# Side-chain changes in a minibinder against Nosema thioredoxin

Target, thioredoxin from Nosema: MPLTVYKYAKKEQVEEKIKSLQTGAVIVFGIRPCGPCTVLESFINSWRPEISINLFELKAPEFEDMEDYRKKFDLKLFPTVSIVDKNMKIVETQIIPGGNKNVFINLVMKHKSLFE

Starting binder, 94 residues: NRILRQIRMIKYFFEQVAQFKSEEEFFSYHLESLDDEDRIAAIKATITESEEELEEIEELLESADEEERKELETAYDLLKYMLRFFEKEYKKYQ

Modelled complex:
Amino acid sequence: MPLTVYKYAKKEQVEEKIKSLQTGAVIVFGIRPCGPCTVLESFINSWRPEISINLFELKAPEFEDMEDYRKKFDLKLFPTVSIVDKNMKIVETQIIPGGNKNVFINLVMKHKSLFE
Amino acid sequence: NRILRQIRMIKYFFEQVAQFKSEEEFFSYHLESLDDEDRIAAIKATITESEEELEEIEELLESADEEERKELETAYDLLKYMLRFFEKEYKKYQ
């Protein structure tokens, strides 16, 4: 199964894991209530990408450092997805209106070379 | 602190809505590009999650201090208002 999904409570766990993977990562930001977040999460659960992807689902309030990451990633709307490189430098951040799976897939696959 | 994280999360939700001219525009922004199946699922999940968050606030009020209580009661009232809006939108698909 090429998609690996990580769910951490703390930003330090996220940052440590990304550095240890030595590859780019997909970060999905969500809150509650947010039906669009849930729609996107449901799609991710069934998604079988053709390449190996490490994905971090960070959802308040379980993810405890959302205030810090709202500032770091300039998050204004949810769900928002960010592509980061192996050093956790932000490559692209995009709001995913409605949790639209096609918008999400296009963003991730645009940067597929970061995961290879 | 669990209560403060809950208050902050509800605040994030309303800060999103405030970026739009109306609740209708916020709703349309998320839903206009989805097919009917995904639209219905998103509305339904929003309603269910809003109901769950209202219950969570009620539980947190049992242990909140005076300052926390004010914040939680404000969050409760605002979320209840938005739940009514989501329910109206859902009825359009019934």

The binder's first helix lies along target Ile31, Ala60, Pro61, Glu67, Arg70, Leu77 and Phe78. Its second helix and the following loop meet the target around Pro97 and Gly98, and its third helix covers target Arg32 to Thr38. All changes are made in the binder. Structures and outcomes alike are computational predictions, untested by experiment.

## Mutant 1

The predicted verdict on Arg5 to Glu, Gln19 to Glu and Glu49 to Asp is greatly reduced binding relative to the start. Glu5 nearly loses touch with target Glu64, whose like charge may repel it, and Glu19 gives up the hydrogen bond to the target's Lys76 backbone. Asp49 keeps its predecessor's contacts, which therefore reveal no cost of shortening it.

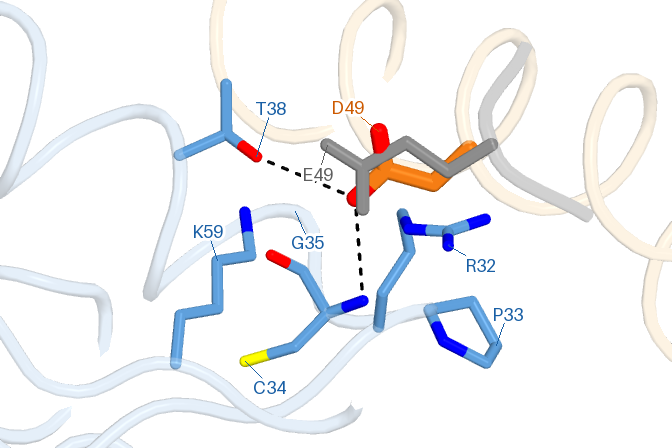
Glu49 to Asp near target Pro33, Cys34 and Thr38, with the old side chain gray, the new one orange and target residues blue. In every panel, a dashed line is a polar contact in that particular model; the discussion ignores those that don't recur across predictions.

## Mutant 2

Once Met9 to Val, Ile10 to Val and Leu34 to Ala are introduced, the design is predicted to bind more tightly. Val9 trades target Arg32 for Ile31 while keeping Ala60 and Pro61, a nonpolar patch that plausibly suits a compact side chain. Val10 has no stable target contact. Ala34 meets target Lys101 instead of Gly98 and Asn100, and binder Ser33 now hydrogen-bonds to the Gly98 backbone. Their individual effects are unresolved, and all three changes carry forward in the running best.

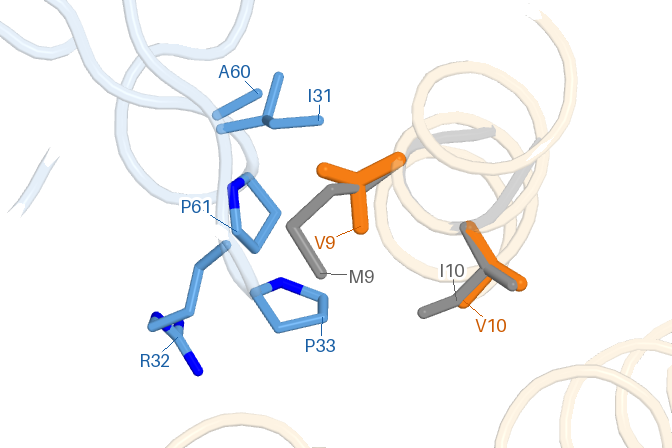
Met9 to Val and Ile10 to Val beside target Ile31, Arg32, Ala60 and Pro61.

## Mutant 3

Arg5 to Pro, Glu15 to Arg, Phe20 to Tyr and Ser50 to Asn are flagged for a large predicted affinity loss. Glu15 formed a salt bridge with target Arg70; Arg15 pairs with target Glu67 but brings positive charge close to Arg70. Pro5 leaves target Glu64 and may strain the first helix. Contacts at positions 20 and 50 are unchanged.

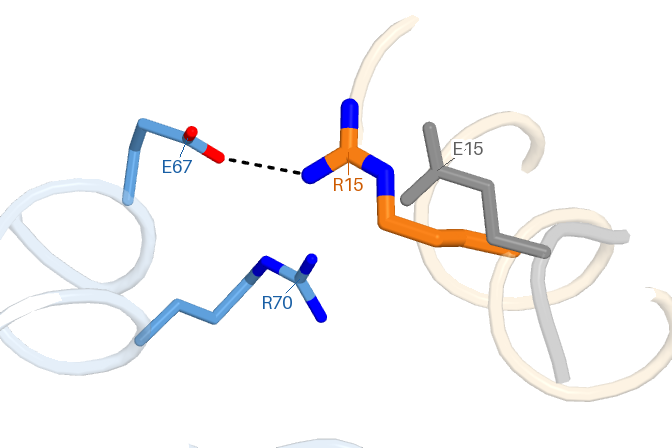
Glu15 to Arg beside target Glu67 and Arg70.

## Mutant 4

Modelled here are Gln6 to Ile, Ala42 to Ser and Glu49 to His, which appear to impair binding severely. His49 still rests against target Arg32 and Pro33 but lacks glutamate's hydrogen bonds to the Cys34 backbone and Thr38, a likely cost. Ser42 loses target Pro36, and Ile6 makes no lasting contact.

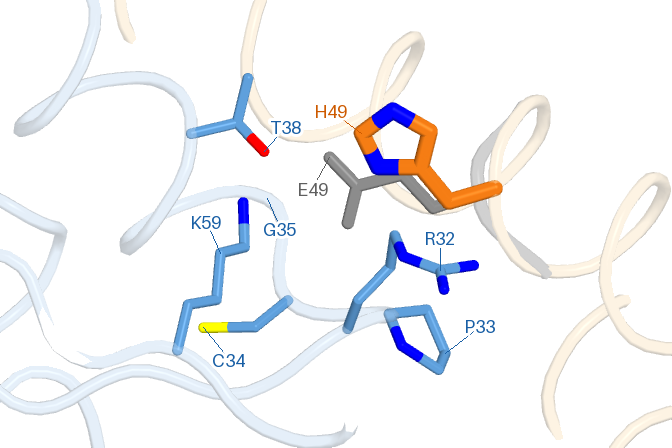
Glu49 to His among target Arg32, Pro33, Cys34 and Thr38.

## Mutant 5

For Ala34 to Gln, Glu49 to Leu and Glu53 to Met, the computed verdict is sharply reduced binding. The nonpolar replacements still touch target Arg32 and Pro33, but Leu49 cannot hydrogen-bond to Cys34 or Thr38, and Met53 cannot form the salt bridge with Arg32. Gln34 bonds to the target's Gly98 backbone as binder Ser33 lets go.

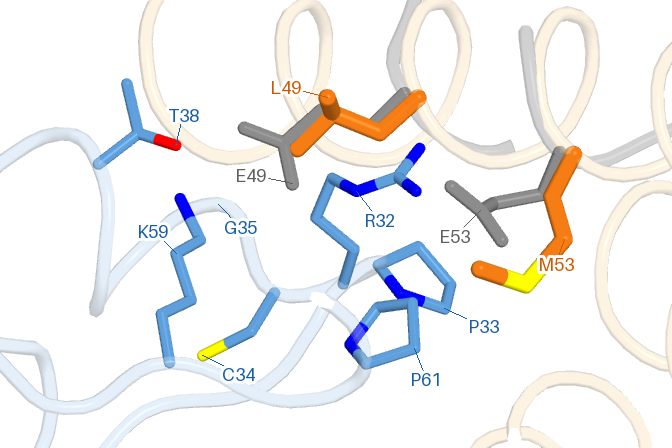
Glu49 to Leu and Glu53 to Met near target Arg32, Pro33, Cys34 and Thr38.

## Mutant 6

With Glu15 to Lys, Tyr29 to Glu, Ala42 to Ser and Glu53 to Leu, the design becomes a weaker predicted binder. The salt bridges to target Arg70 and Arg32 disappear. Glu29 retains target Leu77 but loses Ile95 and Pro97, nonpolar partners probably better served by a ring. Ser42 keeps alanine's contacts.

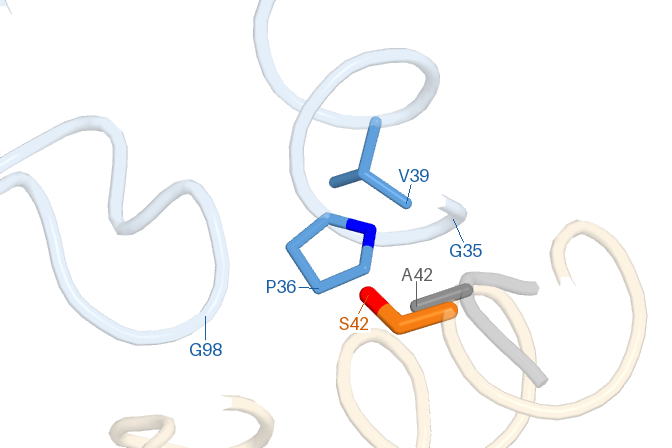
Ala42 to Ser beside target Gly35 and Pro36.

## Mutant 7

Phe13 to Met, Gln19 to Tyr, Glu32 to Gln and Glu49 to Asp raise a flag for a steep predicted fall in affinity. The shorter Asp49 keeps its hydrogen bond to target Thr38 but misses the Cys34 backbone and Arg32. Tyr19 loses the bond to the target's Lys76 backbone, and Met13 shifts from target Ile31 to Pro33. New contacts from Gln32 to target Pro97 and Asn100 apparently do not compensate.

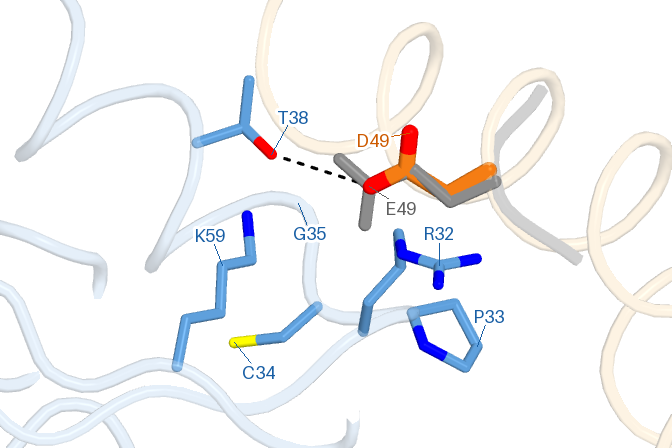
Glu49 to Asp near target Arg32, Cys34 and Thr38.

## Mutant 8

This model carries Val9 to Ile, Gln16 to Asn and Ala34 to Ile, and binding appears strongly impaired. Ile9 keeps target Pro61 but loses Ile31 and Ala60. Asn16 preserves the hydrogen bond to the target's Phe78 backbone while exchanging Leu77 for Ile31. Ile34 moves from target Lys101 to Gly98 and Asn100, and binder Ser33 loses its Gly98 bond. No single cause stands out.

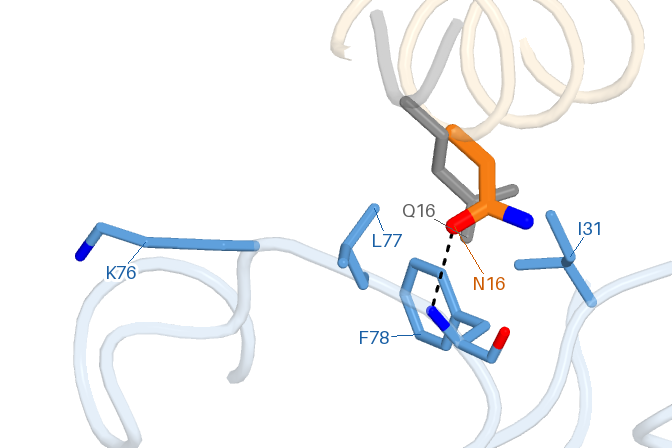
Gln16 to Asn beside target Ile31, Leu77 and Phe78.

## Mutant 9

The predicted verdict on Arg8 to Tyr, Tyr12 to Leu, Ala41 to Val and Tyr93 to Phe is improved binding. Leu12 gives up tyrosine's contact with target Met66 and its hydrogen bonds to Glu67, but keeps Ile31 and Arg70 and adds Phe78. Tyr8 now hydrogen-bonds to Glu67, where Arg8 had no stable contact, so the pair may usefully divide the polar and nonpolar roles.

Val41 settles against target Val39, while Phe93 stays off the interface. Binder Tyr29 also gains a hydrogen bond to the target's Phe78 backbone. All four changes join the running best, with none individually credited.

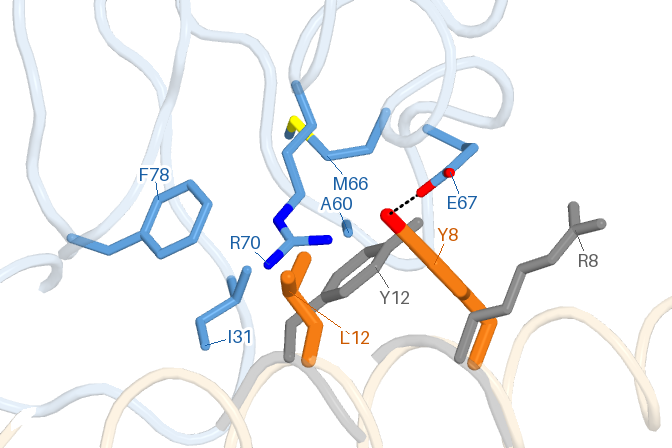
Tyr12 to Leu and Arg8 to Tyr near target Ile31, Glu67, Arg70 and Phe78.

## Mutant 10

After Leu12 to Val, Glu15 to Asp, Val41 to Glu and Leu79 to Phe, the design is expected to bind more weakly. The first three keep their partners, including the salt bridge to target Arg70, and Phe79 closes on target Pro33. These contacts do not explain the decline, although binder Tyr29 loses its hold on target Pro36 and Phe78.

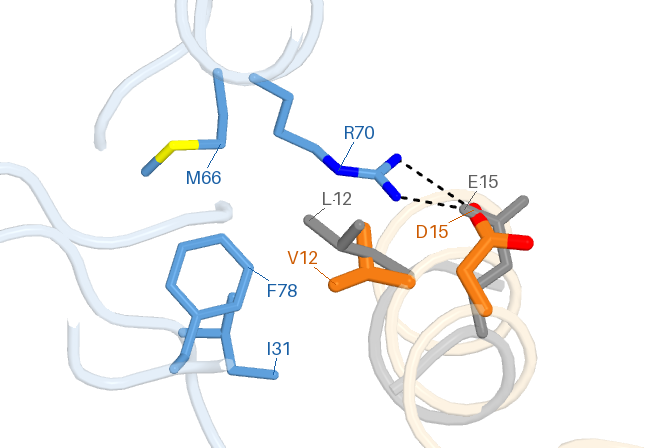
Leu12 to Val and Glu15 to Asp beside target Ile31, Arg70 and Phe78.

## Mutant 11

Val9 to Leu, Tyr29 to Trp and Glu53 to Gln are flagged as roughly neutral for predicted affinity. Trp29 retains target Ile95, Pro97 and the hydrogen bond to the Phe78 backbone, suggesting that another aromatic donor can serve. Leu9 loses target Ile31. Gln53 gives up the salt bridge to target Arg32, which thus seems dispensable in this combination. The running best is retained.

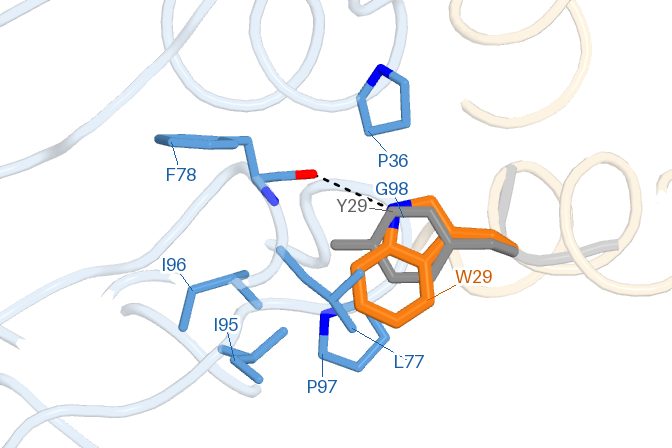
Tyr29 to Trp among target Leu77, Phe78, Ile95 and Pro97.

## Mutant 12

Modelling Arg5 to Asn, Phe13 to Leu and Glu49 to Asn suggests greatly impaired binding. Asn49, short and uncharged, keeps target Pro33 but loses Arg32 and the hydrogen bonds to Cys34 and Thr38. Leu13 only grazes target Ile31, where phenylalanine covered Ile31 and Pro33, and Asn5 shifts from target Glu64 to Pro61.

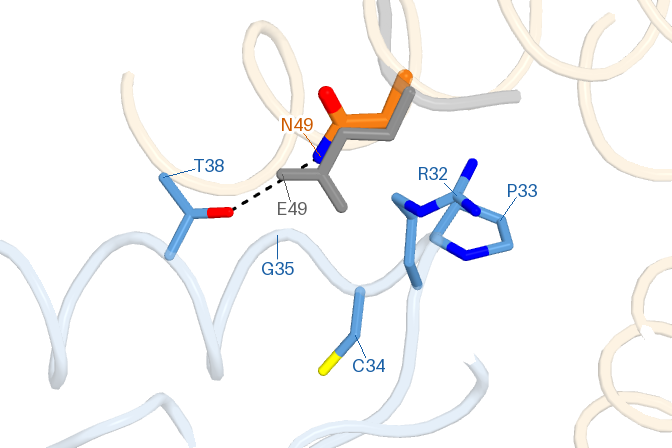
Glu49 to Asn near target Pro33, Cys34 and Thr38.

## Mutant 13

The computed verdict on Val9 to Ala, Tyr29 to Phe, Ala45 to Leu and Glu53 to Leu is reduced binding. Lacking a hydroxyl, Phe29 makes no hydrogen bond to the target's Phe78 backbone, though it still meets Ile95 and Pro97. Ala9 falls short of target Ile31, Leu53 loses target Arg32, and Leu45 stays against target Thr38.

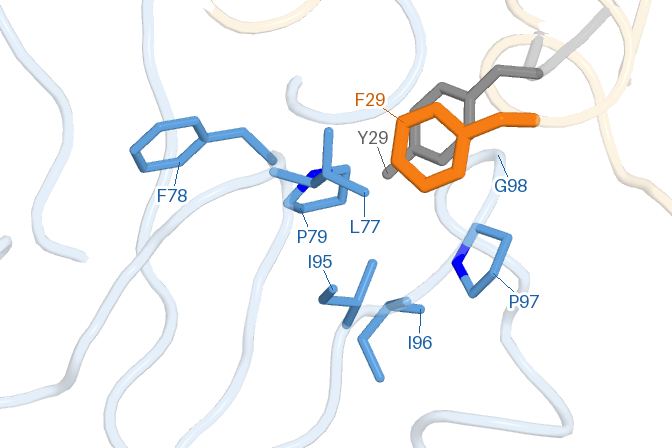
Tyr29 to Phe beside target Phe78, Ile95 and Pro97.

## Mutant 14

Once Tyr29 to Phe, Ser33 to Asp and Glu49 to Ser are introduced, the design becomes a much weaker predicted binder. Each removes hydrogen bonding to the target: Phe29 with the Phe78 and Gly98 backbones, Asp33 with the Gly98 backbone, and Ser49 with Thr38. Ser49 still bonds to target Cys34, and binder His30 picks up Gly98, apparently without offsetting the losses.

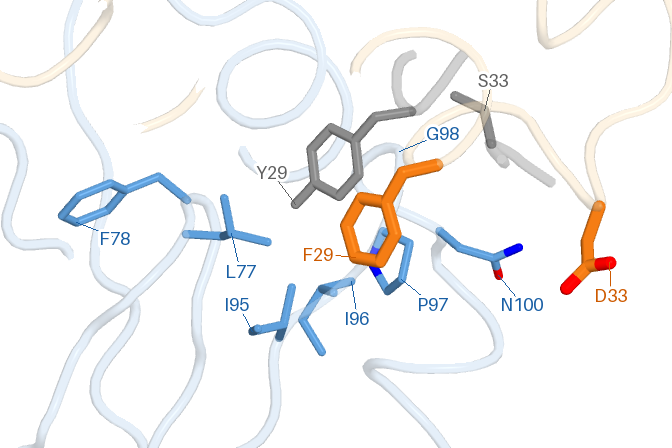
Tyr29 to Phe and Ser33 to Asp near target Phe78, Pro97 and Gly98.

## Mutant 15

Glu15 to Gln, Phe20 to Tyr and Tyr29 to Phe are flagged for a predicted affinity loss. Neutral Gln15 cannot form the salt bridge with target Arg70. Phe29 again lacks the bond to the target's Phe78 backbone and also loses Ile95. Tyr20 remains against target Leu77, making the other two changes likelier causes.

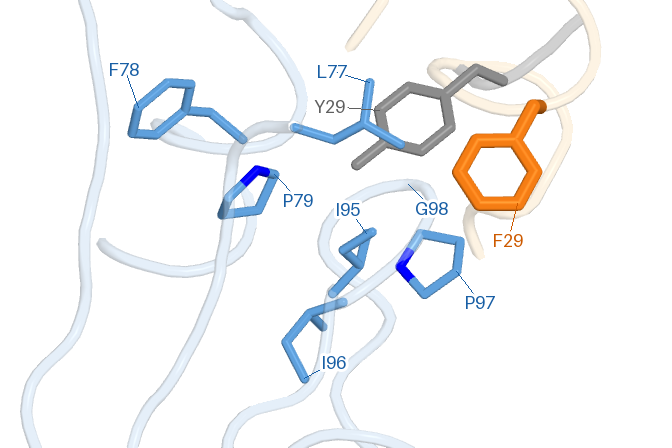
Tyr29 to Phe near target Leu77, Phe78 and Pro97.

## Mutant 16

Modelled in this case are Val9 to Ile, Val41 to His and Ala42 to Gly, which appear to leave binding about the same. Ile9 keeps target Ala60 and Pro61 without Ile31, His41 keeps target Val39, and Gly42 loses target Pro36. These positions seem tolerant, so Ile9 alone probably does not explain mutant 8. The running best stands.

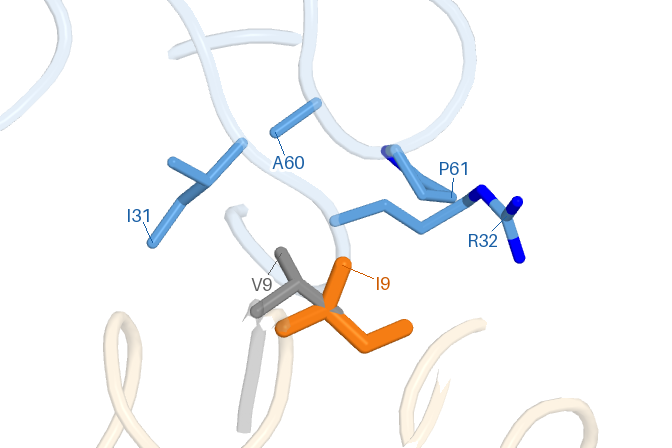
Val9 to Ile beside target Ile31, Ala60 and Pro61.

## Mutant 17

For His30 to Leu, Ala45 to Thr and Thr46 to Tyr, the predicted verdict is reduced binding. Tyr46 spreads over target Pro33 to Pro36 but loses threonine's hydrogen bond to the Gly35 backbone. Thr45 adds Gly35, and Leu30 trades Pro36 for a backbone bond to target Gly98. Binder Tyr29 loses target Pro36 and Phe78, so the added bulk may disturb neighboring contacts.

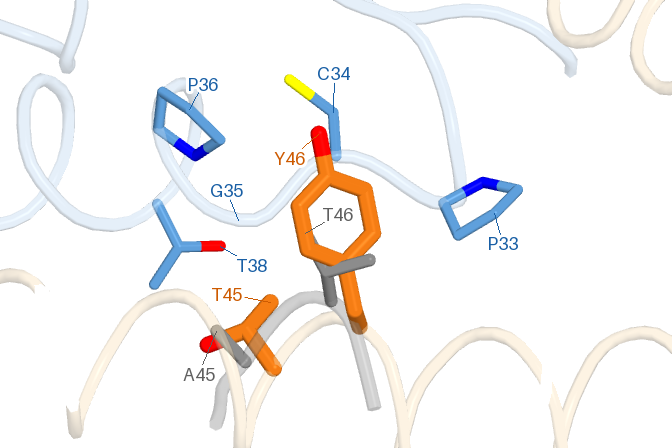
Thr46 to Tyr and Ala45 to Thr along target Pro33 to Pro36 and Thr38.

## Mutant 18

With Tyr8 to His, Glu15 to Asp, Tyr29 to Leu and Glu49 to Leu, the design is expected to bind far more weakly. His8 loses target Glu67, Leu29 keeps only Pro97 of its former target partners while adding Leu77, and Leu49 forfeits the hydrogen bonds to target Cys34 and Thr38. Asp15 preserves the salt bridge to target Arg70.

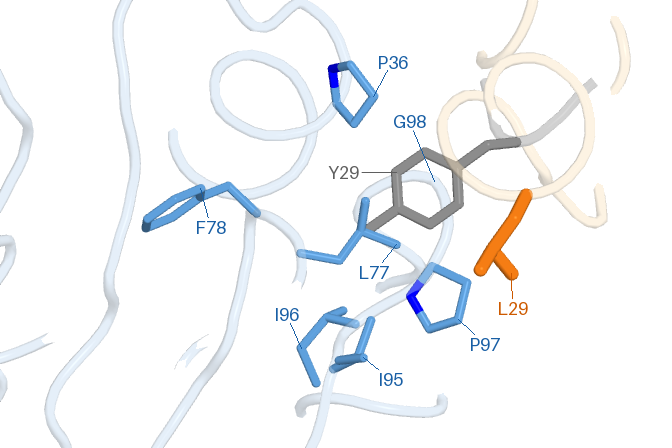
Tyr29 to Leu among target Leu77, Phe78, Ile95 and Pro97.

## Final design and target preferences

The best design is mutant 9, which has a confidently modelled interface and is predicted to bind better than the start. It combines Tyr8, Val9, Val10, Leu12, Ala34, Val41 and Phe93.

Final binder: NRILRQIYVVKLFFEQVAQFKSEEEFFSYHLESADDEDRIVAIKATITESEEELEEIEELLESADEEERKELETAYDLLKYMLRFFEKEYKKFQ

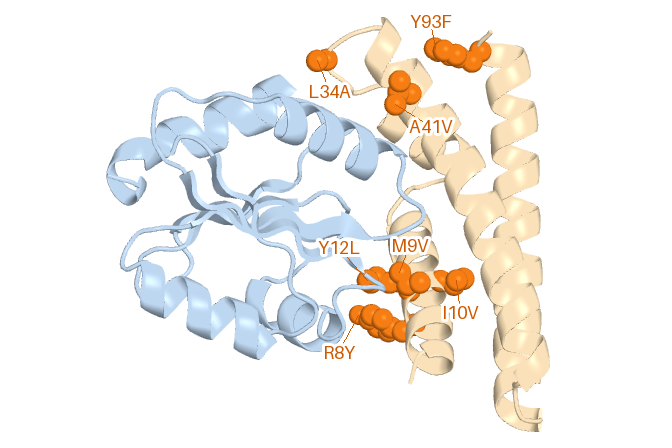
The final complex, with the target pale blue, the binder pale orange and side chains that differ from the start as orange spheres.

Because changes always came in groups, the preferences of individual positions are inferred. The predictions most consistently favor binder Glu49, which hydrogen-bonds to target Thr38 and the Cys34 backbone. Every replacement, even aspartate, accompanies a large predicted loss. They also favor Glu15 opposite target Arg70, and an aromatic hydrogen-bond donor, tyrosine or tryptophan, at position 29, covering target Ile95 and Pro97 while reaching the Phe78 backbone.

Along the first helix, they favor a mid-sized aliphatic residue at position 9 against target Ala60 and Pro61, Leu12 and Phe13 against target Ile31, Tyr8 beside target Glu67, and Gln16 against target Leu77 and Phe78. Small residues at 33, 34 and 46 appear to suit the target's surface near Gly98 and Gly35, while positions 41, 42 and 53 allow some variation. The predictions argue against positive charge at 15, removing the donor at 29, and trading hydrogen bonds for nonpolar or bulky side chains along target Cys34 to Thr38.